The binder covers a mostly helical surface of a DUF4142 domain-containing protein from Cytophagales, lying across one helix and reaching toward its neighbors. Nothing here was tested at the bench: all structures and changes in binding are computed.

Target sequence: MASCQSNSYYNAMNTNQQRFDGWQEENAIFLTETHDQILLIEDLSELAQKSATLRETYLLAEDIEKEMADLQLSYQVEATIHRIKLASALSESSDKVLNKLETISDDNFDQVFLQYLKSELNDLQQEVIAYKKEGHNDRIRELADKVNDLIDDLNETKKQLS

Starting binder, an 84-residue minibinder: SAREFVKFLAKDLKEDEELEKEVKYILKELIKVQQQYIDLEEEGEESDEEEAEEIEEIIEIMREALIILYEILQETKKVKKEKQ

Here is the predicted structure of the unmutated complex.
């Protein structure tokens, strides 16, 4: 049983499980899980804007946060259209990742942030590619395609992610 | 043709920030109305049945508006990228 402080993600999953079955439930799982990944990437980037020791890390973090905030709006629109509930806070597992980065010393912060960012972007990209290929809702597949295109663009244009 | 209609409307909207504010406003209001519908269904009273139908019609209108405005916002962002 999740703790009361991290219940938002668990409550969203339970609410959606009660509302939907079949492919509609799979749509809800996809949106809630990838939304949590986007929240984490946004929060990691916010932390990096406070803790980065290099200007190039700060600027990357600022750009990533802006892109994730735009995706947040897209996710809220799609979820609301489909009556899918999204979490308002990180899942317990995502919160642990953020907390780990918070404990990293100044000497290593930028390197560990970049490692976490690359890992999370890759994990998110794998999920959206899978939904784009196998998903059953055209609007959500378009959202998945938008996320995939963004990550491709970031990998191509941001030196630190290449 | 619907895509070209959306592009035509996007030319009349001059600021992404104003359009984004409208999308966020409708999003906020639609969430409230959806919750009102849920609250009525949980009450389960027979007199609430007609009210629930009226609210459901409002939800559909707001959902259509949200979809249209969001698509215009996305198309506006695409046009800006292509001009670069």
């Amino acid at each position: 049983m999740a703790s009361c402080q991290s219940n938002s993600y668990y409550n969203a999953m339970n609410t959606n499980q009660q509302r939907f079955d079949g492919w509609q439930e799979e749509n809800a799982i996809f949106l809630t899980e990838t939304h949590d990944q986007i929240l984490l990437i946004e929060d990691l980037s916010e932390l990096a804007q406070k803790s980065a020791t290099l200007r190039e890390t700060y600027l990357l973090a600022e750009d990533i946060e802006k892109e994730m905030a735009d995706l947040q709006l897209s996710y809220q629109v799609e979820a609301t259209i489909h009556r899918i509930k999204l979490a308002s806070a990180l899942s317990e597992s995502s919160d642990k990742v953020l907390n780990k980065l918070e404990t990293i010393s100044d000497d290593n912060f930028d390197q560990v942030f970049l490692q976490y960012l690359k890992s999370e972007l890759n994990d998110l990209q794998q999920e959206v590619i899978a939904y784009k290929k196998e998903g059953h809702n055209d609007r959500i597949r378009e959202l998945a395609d938008k996320v995939n295109d963004l990550i491709d663009d970031l990998n191509e244009t941001k030196k630190q992610l290449s | 043709s619907a895509r070209e209609f959306v592009k035509f409307l996007a030319k009349d909207l001059k600021e992404d920030e104003e359009l984004e504010k409208e999308v966020k406003y409708i999003l906020k209001e639609l969430i409230k109305v959806q919750q009102q519908y849920i609250d009525l269904e949980e009450e389960g009273e027979e007199s609430d049945e007609e009210e629930a139908e009226e609210i459901e019609e409002i939800i559909e209108i707001m959902r259509e508006a949200l979809i249209i405005l969001y698509e215009i916002l996305q198309e506006t962002k695409k046009v800006k990228k292509e001009k670069q």

At the start, the binder's second helix rests Glu20, Lys24, Leu27 and Leu30 against the target between Leu73 and Thr80. Its third helix covers target Ser74, Val77 and Ile81 and forms salt bridges with target Asp70 and Arg139. Each mutant is made from the best design so far, the current lead, and compared with it.

R63G/Y70W/Q74L changes the binder's third helix. Arg63 hydrogen-bonds to the backbone of target Ile81, Tyr70 hydrogen-bonds to target Ser74 and leans on target Val77, and Gln74 grazes target Lys146. This mutant's predicted binding is far weaker than that of the starting design. It cannot be placed reliably on the target, so no contacts explain the result. Glycine may destabilize the helix, or tryptophan may be too bulky.

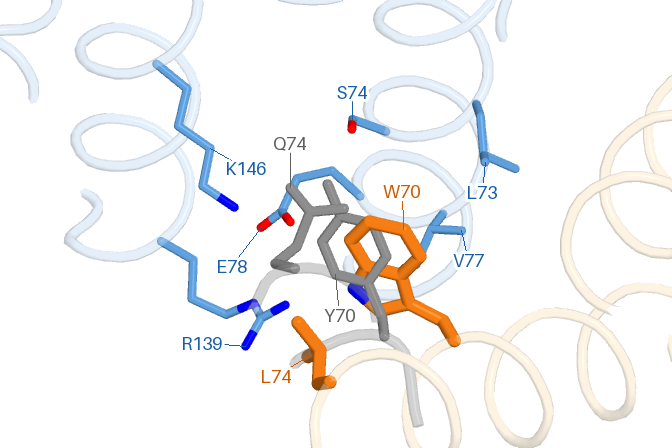
Y70W and Q74L near target Ser74, Val77 and Lys146, with old side chains gray, new ones orange and target residues blue. Throughout, dashed lines are the polar contacts of just the one model drawn; the description keeps to bonds found in a majority of the models.

L66M replaces a third-helix leucine that rests on target Val77. The modelled interaction gains strength, and this mutant becomes the current lead. Met66 meets target Thr80, and the binder shifts: its Leu27 moves from target Gln76 and Thr80 to Leu73, while its Ile31 reaches target Gln76. The longer, flexible methionine probably lets the helices settle differently while keeping this spot nonpolar.

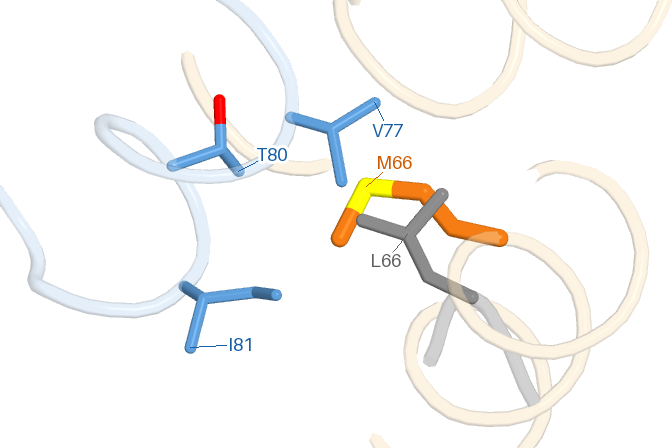
L66M beside target Val77, Thr80 and Ile81.

K77A removes a third-helix lysine that pairs with target Glu67 and Asp70 but also lies near the positive target Lys146. Versus the current lead, it is predicted to bind about equally well and is not kept. Alanine makes no lasting contact, so lost attraction and relieved repulsion may roughly cancel.

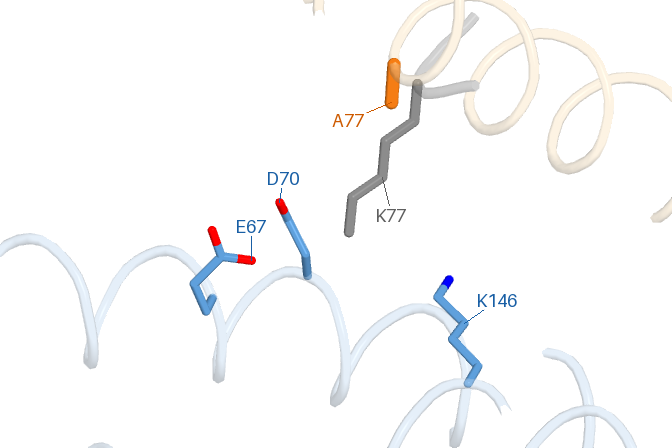
K77A with target Glu67, Asp70 and Lys146.

E56D/Y70H/Q74E also alters the third helix. Binder Glu56 has no steady partner, Tyr70 touches target Ser74 and Val77, and Gln74 now hydrogen-bonds to target Lys146. Binding for this mutant is computed to be stronger than the lead's, and all three mutations carry forward. His70 preserves tyrosine's hydrogen bond and packing, Asp56 stays unengaged, and Glu74 forms a salt bridge with target Lys146. That charge pair is a plausible source of the gain, though it is not tested alone.

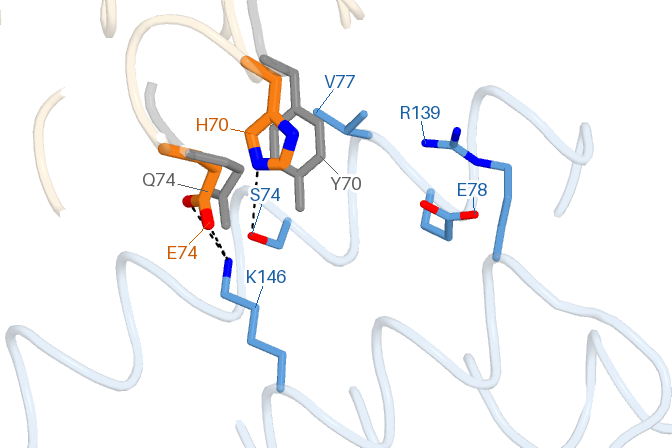
Y70H and Q74E near target Ser74, Val77 and Lys146.

L27F/K28H/D39E falls on the binder's second helix. Leu27 lies against target Leu73 and Val77, Lys28 brushes target Leu73, and Asp39 bridges target Arg19 and Lys85. The predicted interaction loses a great deal of strength, so the lead stands. Phe27 keeps leucine's partners and His28 rests on target Leu73, but Glu39 loses both bridges. The binder shifts, and its Gln35 gives up hydrogen bonds to target Gln76 and Thr80. The new shapes may push the helix out of place, at a cost that fresh salt bridges elsewhere do not cover.

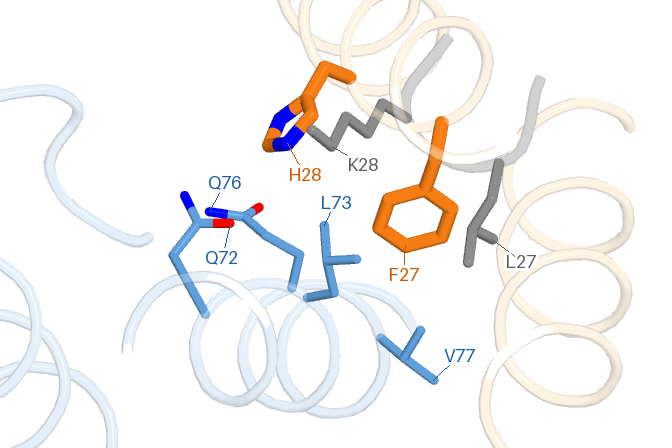
L27F and K28H beside target Leu73, Gln76 and Val77.

M66E puts a charge where the binder's methionine now nestles among target Val77, Thr80 and Ile81. Against the lead, it is expected to bind far worse and is dropped. Glu66 only skims target Val77 and Thr80, while binder Gln35 loses its hydrogen bonds and binder Ile38 leaves target Arg83. This largely nonpolar patch probably cannot repay the cost of stripping water from a carboxylate.

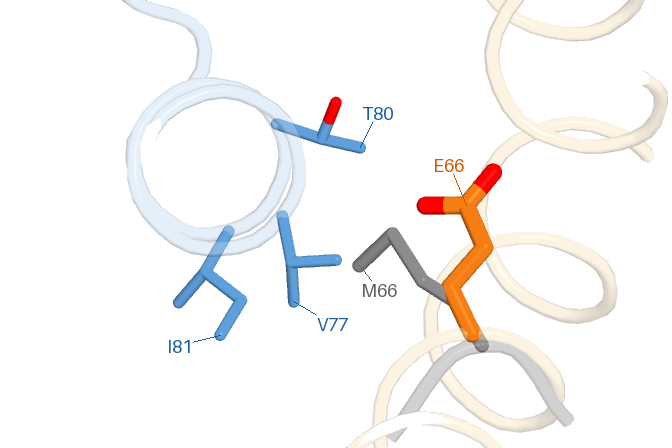
M66E facing target Val77, Thr80 and Ile81.

K14V/R63L replaces first-helix Lys14, which has no stable target contact, and third-helix Arg63, which now sits near the like charge of target Arg83. This mutant's predicted binding is stronger, making it the current lead. Neither new side chain holds the target, but binder Glu42 switches its salt bridge from target Arg83 to Arg19, and binder Met66 leaves target Ile81. Relief of charge repulsion is a likely reason, although K14V could contribute.

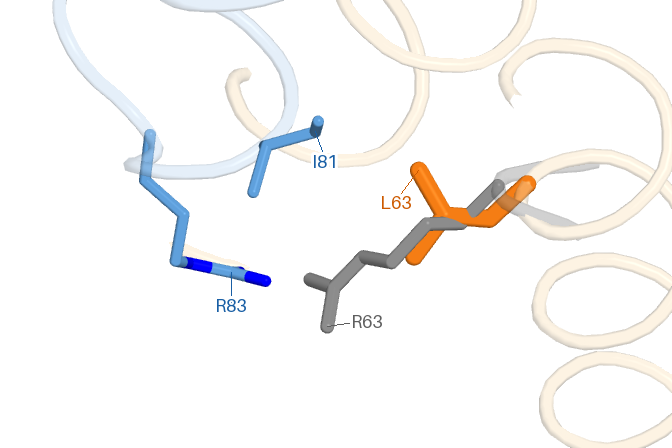
R63L near target Ile81 and Arg83.

L27Y/E42I/H70Q changes three binder contacts: Leu27 on target Leu73 and Val77, Glu42 on target Arg19, and His70 on target Ser74 and Val77. The modelled interaction weakens sharply, and the lead is unchanged. Tyr27 hydrogen-bonds to the backbone of target Leu73, Gln70 still bonds to target Ser74, and Ile42 touches target Arg19 without a salt bridge. Binder positions 27, 31 and 70 all lose target Val77, suggesting that uncovering this valine, along with losing a charge pair, is costly.

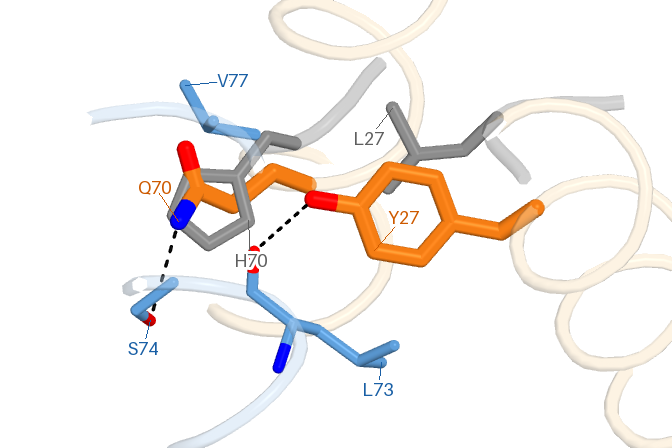
H70Q and L27Y around target Leu73, Ser74 and Val77.

E42D shortens the second-helix glutamate that both lies along target Arg19 and pairs with its charge. Compared with the lead, it binds about as well in the prediction and is not adopted. Asp42 keeps the salt bridge without the packing, so charge appears to matter more than length here.

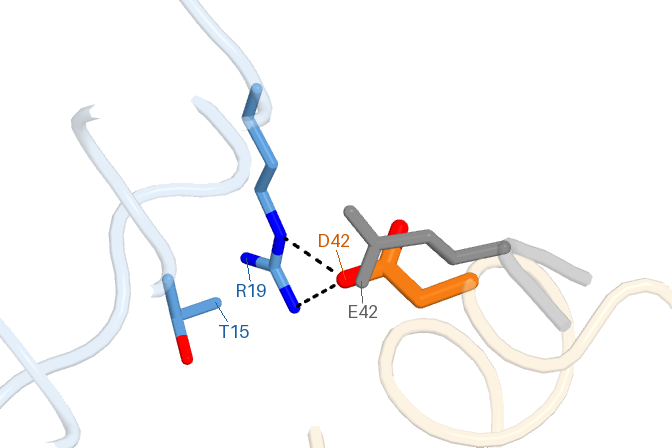
E42D beside target Thr15 and Arg19.

L27M/I38M/E74D alters binder Leu27, on target Leu73 and Val77; second-helix Ile38, on target Arg83; and binder Glu74, paired with target Lys146. Computed binding for this mutant is weaker than the lead's, so it is set aside. Asp74 retains the bridge and Met38 adds target Thr80, but binder Met27 and Ile31 lose target Val77. Binder Gln35 and Asp39 each lose a partner too. The methionines may fit these sites less snugly than branched side chains.

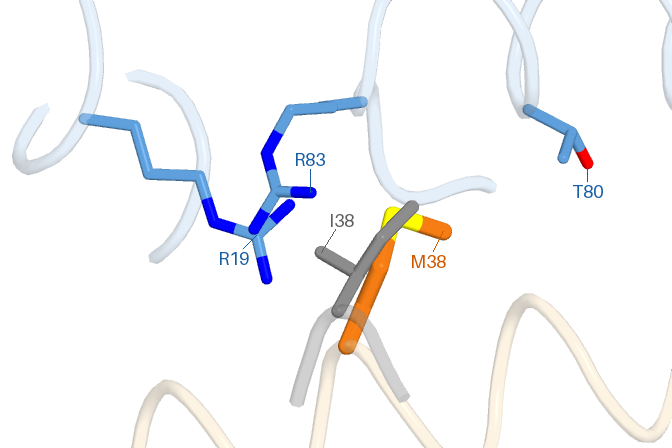
I38M with target Arg19, Thr80 and Arg83.

I38L/E41I/K81L replaces binder Ile38 and Glu41, which meet target Arg83 through packing and a salt bridge respectively, and third-helix Lys81, which pairs with target Asp153. The interaction is predicted to lose strength, and the lead stays. Leu38 still touches target Arg83, but Ile41 and Leu81 find no partners, and binder Met66 slips off target Val77. Removing two salt bridges at once is the likeliest cause.

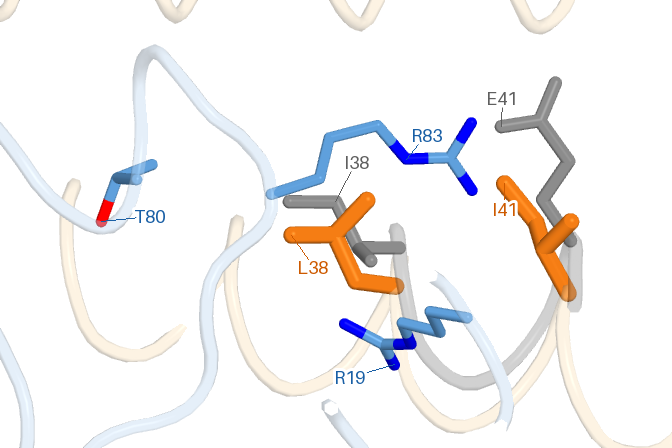
I38L and E41I near target Arg19, Thr80 and Arg83.

I38R/E42R/M66L changes binder Ile38, against target Arg83; Glu42, paired with target Arg19; and Met66, over target Val77 and Thr80. Versus the lead, it is modelled to bind far worse and is discarded. Arg38 bonds to the backbone of target Thr80 but sits close to the positive Arg83, Arg42 has no lasting contact, and Leu66 keeps only target Thr80. Binder Gln35 loses both hydrogen bonds. Repulsion from the target's arginines probably adds to the cost of undoing L66M.

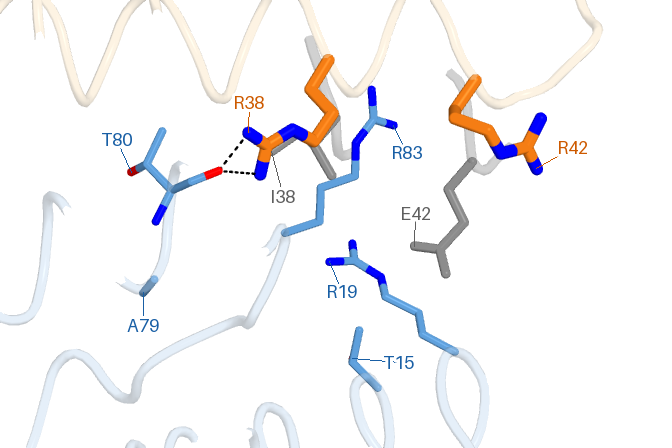
I38R and E42R with target Arg19, Thr80 and Arg83.

Q36G/E41Y/E42D lies wholly on the binder's second helix, where Gln36 has no steady partner and Glu41 and Glu42 pair with target Arg83 and Arg19 respectively. This mutant's expected binding is weaker than that of the lead, which remains in place. Tyr41 lies against target Arg83, now paired with binder Asp56, and Asp42 holds target Arg19, but binder Ile31 loses target Val77. Since E42D alone changes little, suspicion falls on helix loosening by glycine or on the tyrosine.

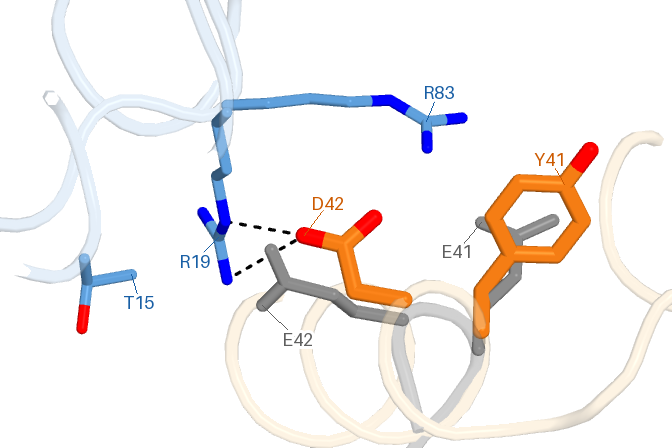
E42D and E41Y beside target Arg19 and Arg83.

Q34A/E41Y/H70Y replaces binder Gln34, resting on target Thr80; Glu41, bridging to target Arg83; and His70, on target Ser74 and Val77. The computed interaction keeps roughly the lead's strength, and the mutations are not carried forward. Ala34 and Tyr41 make only glancing contact, while Tyr70 keeps histidine's partners and adds a hydrogen bond to target Lys146. Binder Asp56 and Glu60 pick up target Arg83 as two other salt bridges disappear, so gains may offset losses.

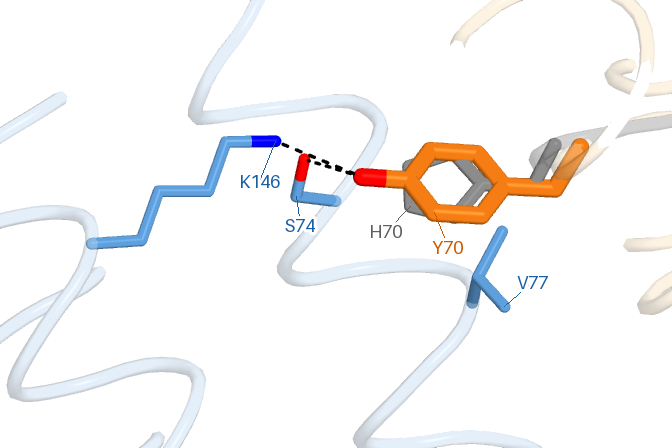
H70Y near target Ser74, Val77 and Lys146.

E41D/H70Y/E74M changes the same binder histidine along with the glutamates that pair with target Arg83 and Lys146. Relative to the lead, it is predicted to bind far worse and is not kept. No dependable bound arrangement emerges, leaving the contacts unknown. Tyr70 is tolerated in other designs, which points tentatively to the lost charge at binder position 74 or the shorter reach at 41.

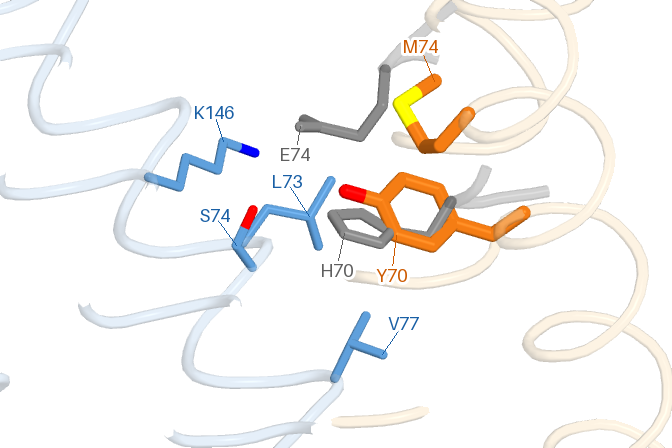
H70Y and E74M with target Ser74, Val77 and Lys146.

A2I enlarges an alanine on the binder's first helix that makes no sustained target contact. Predicted binding for this mutant is on par with that of the lead, which is retained. Ile2 also finds no partner, presumably because it lies too far from the interface.

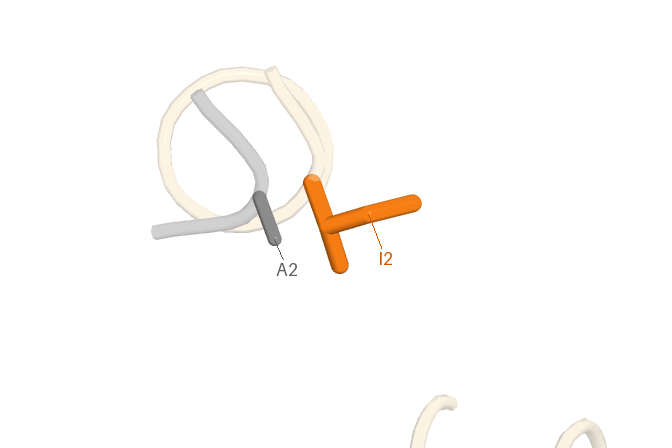
A2I, with no target residue close enough to be drawn.

The best design overall carries K14V/E56D/R63L/L66M/Y70H/Q74E. It has a confidently modelled interface and is predicted to bind far better than the starting binder.

Final sequence: SAREFVKFLAKDLVEDEELEKEVKYILKELIKVQQQYIDLEEEGEESDEEEAEEIDEIIEIMLEAMIILHEILEETKKVKKEKQ

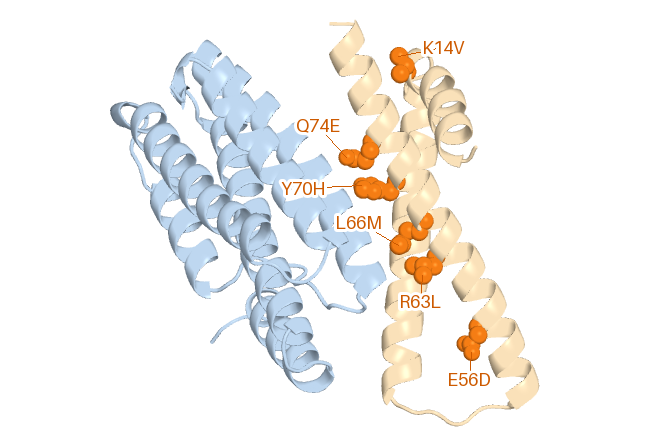
The final complex, with the target pale blue, the binder pale orange and side chains that differ from the start as orange spheres.

The predictions favor a binder that covers target Leu73, Val77, Thr80 and Ile81 with nonpolar side chains, here Leu27, Ile31, Met66 and Ile67. Methionine is preferred to leucine or glutamate at binder position 66. Beside this core, binder position 70 suits a ring that can hydrogen-bond to target Ser74, such as histidine or tyrosine, and binder Gln35 bonds to target Gln76 and Thr80.

Around the rim, they favor complementary charges: acids at binder positions 39, 41 and 42 for the target's cluster of Arg19, Arg83 and Lys85, glutamate at 74 for target Lys146, and probably lysine at 81 for target Asp153. Either acid serves at binder position 42, and binder Lys77 appears dispensable. The clearest thing to avoid is a negative charge at binder position 66. Combined mutants also argue, less directly, against positive charges near the target's arginines, glycine within the binding helices, and replacements for binder Leu27 that shift the helix or uncover target Val77.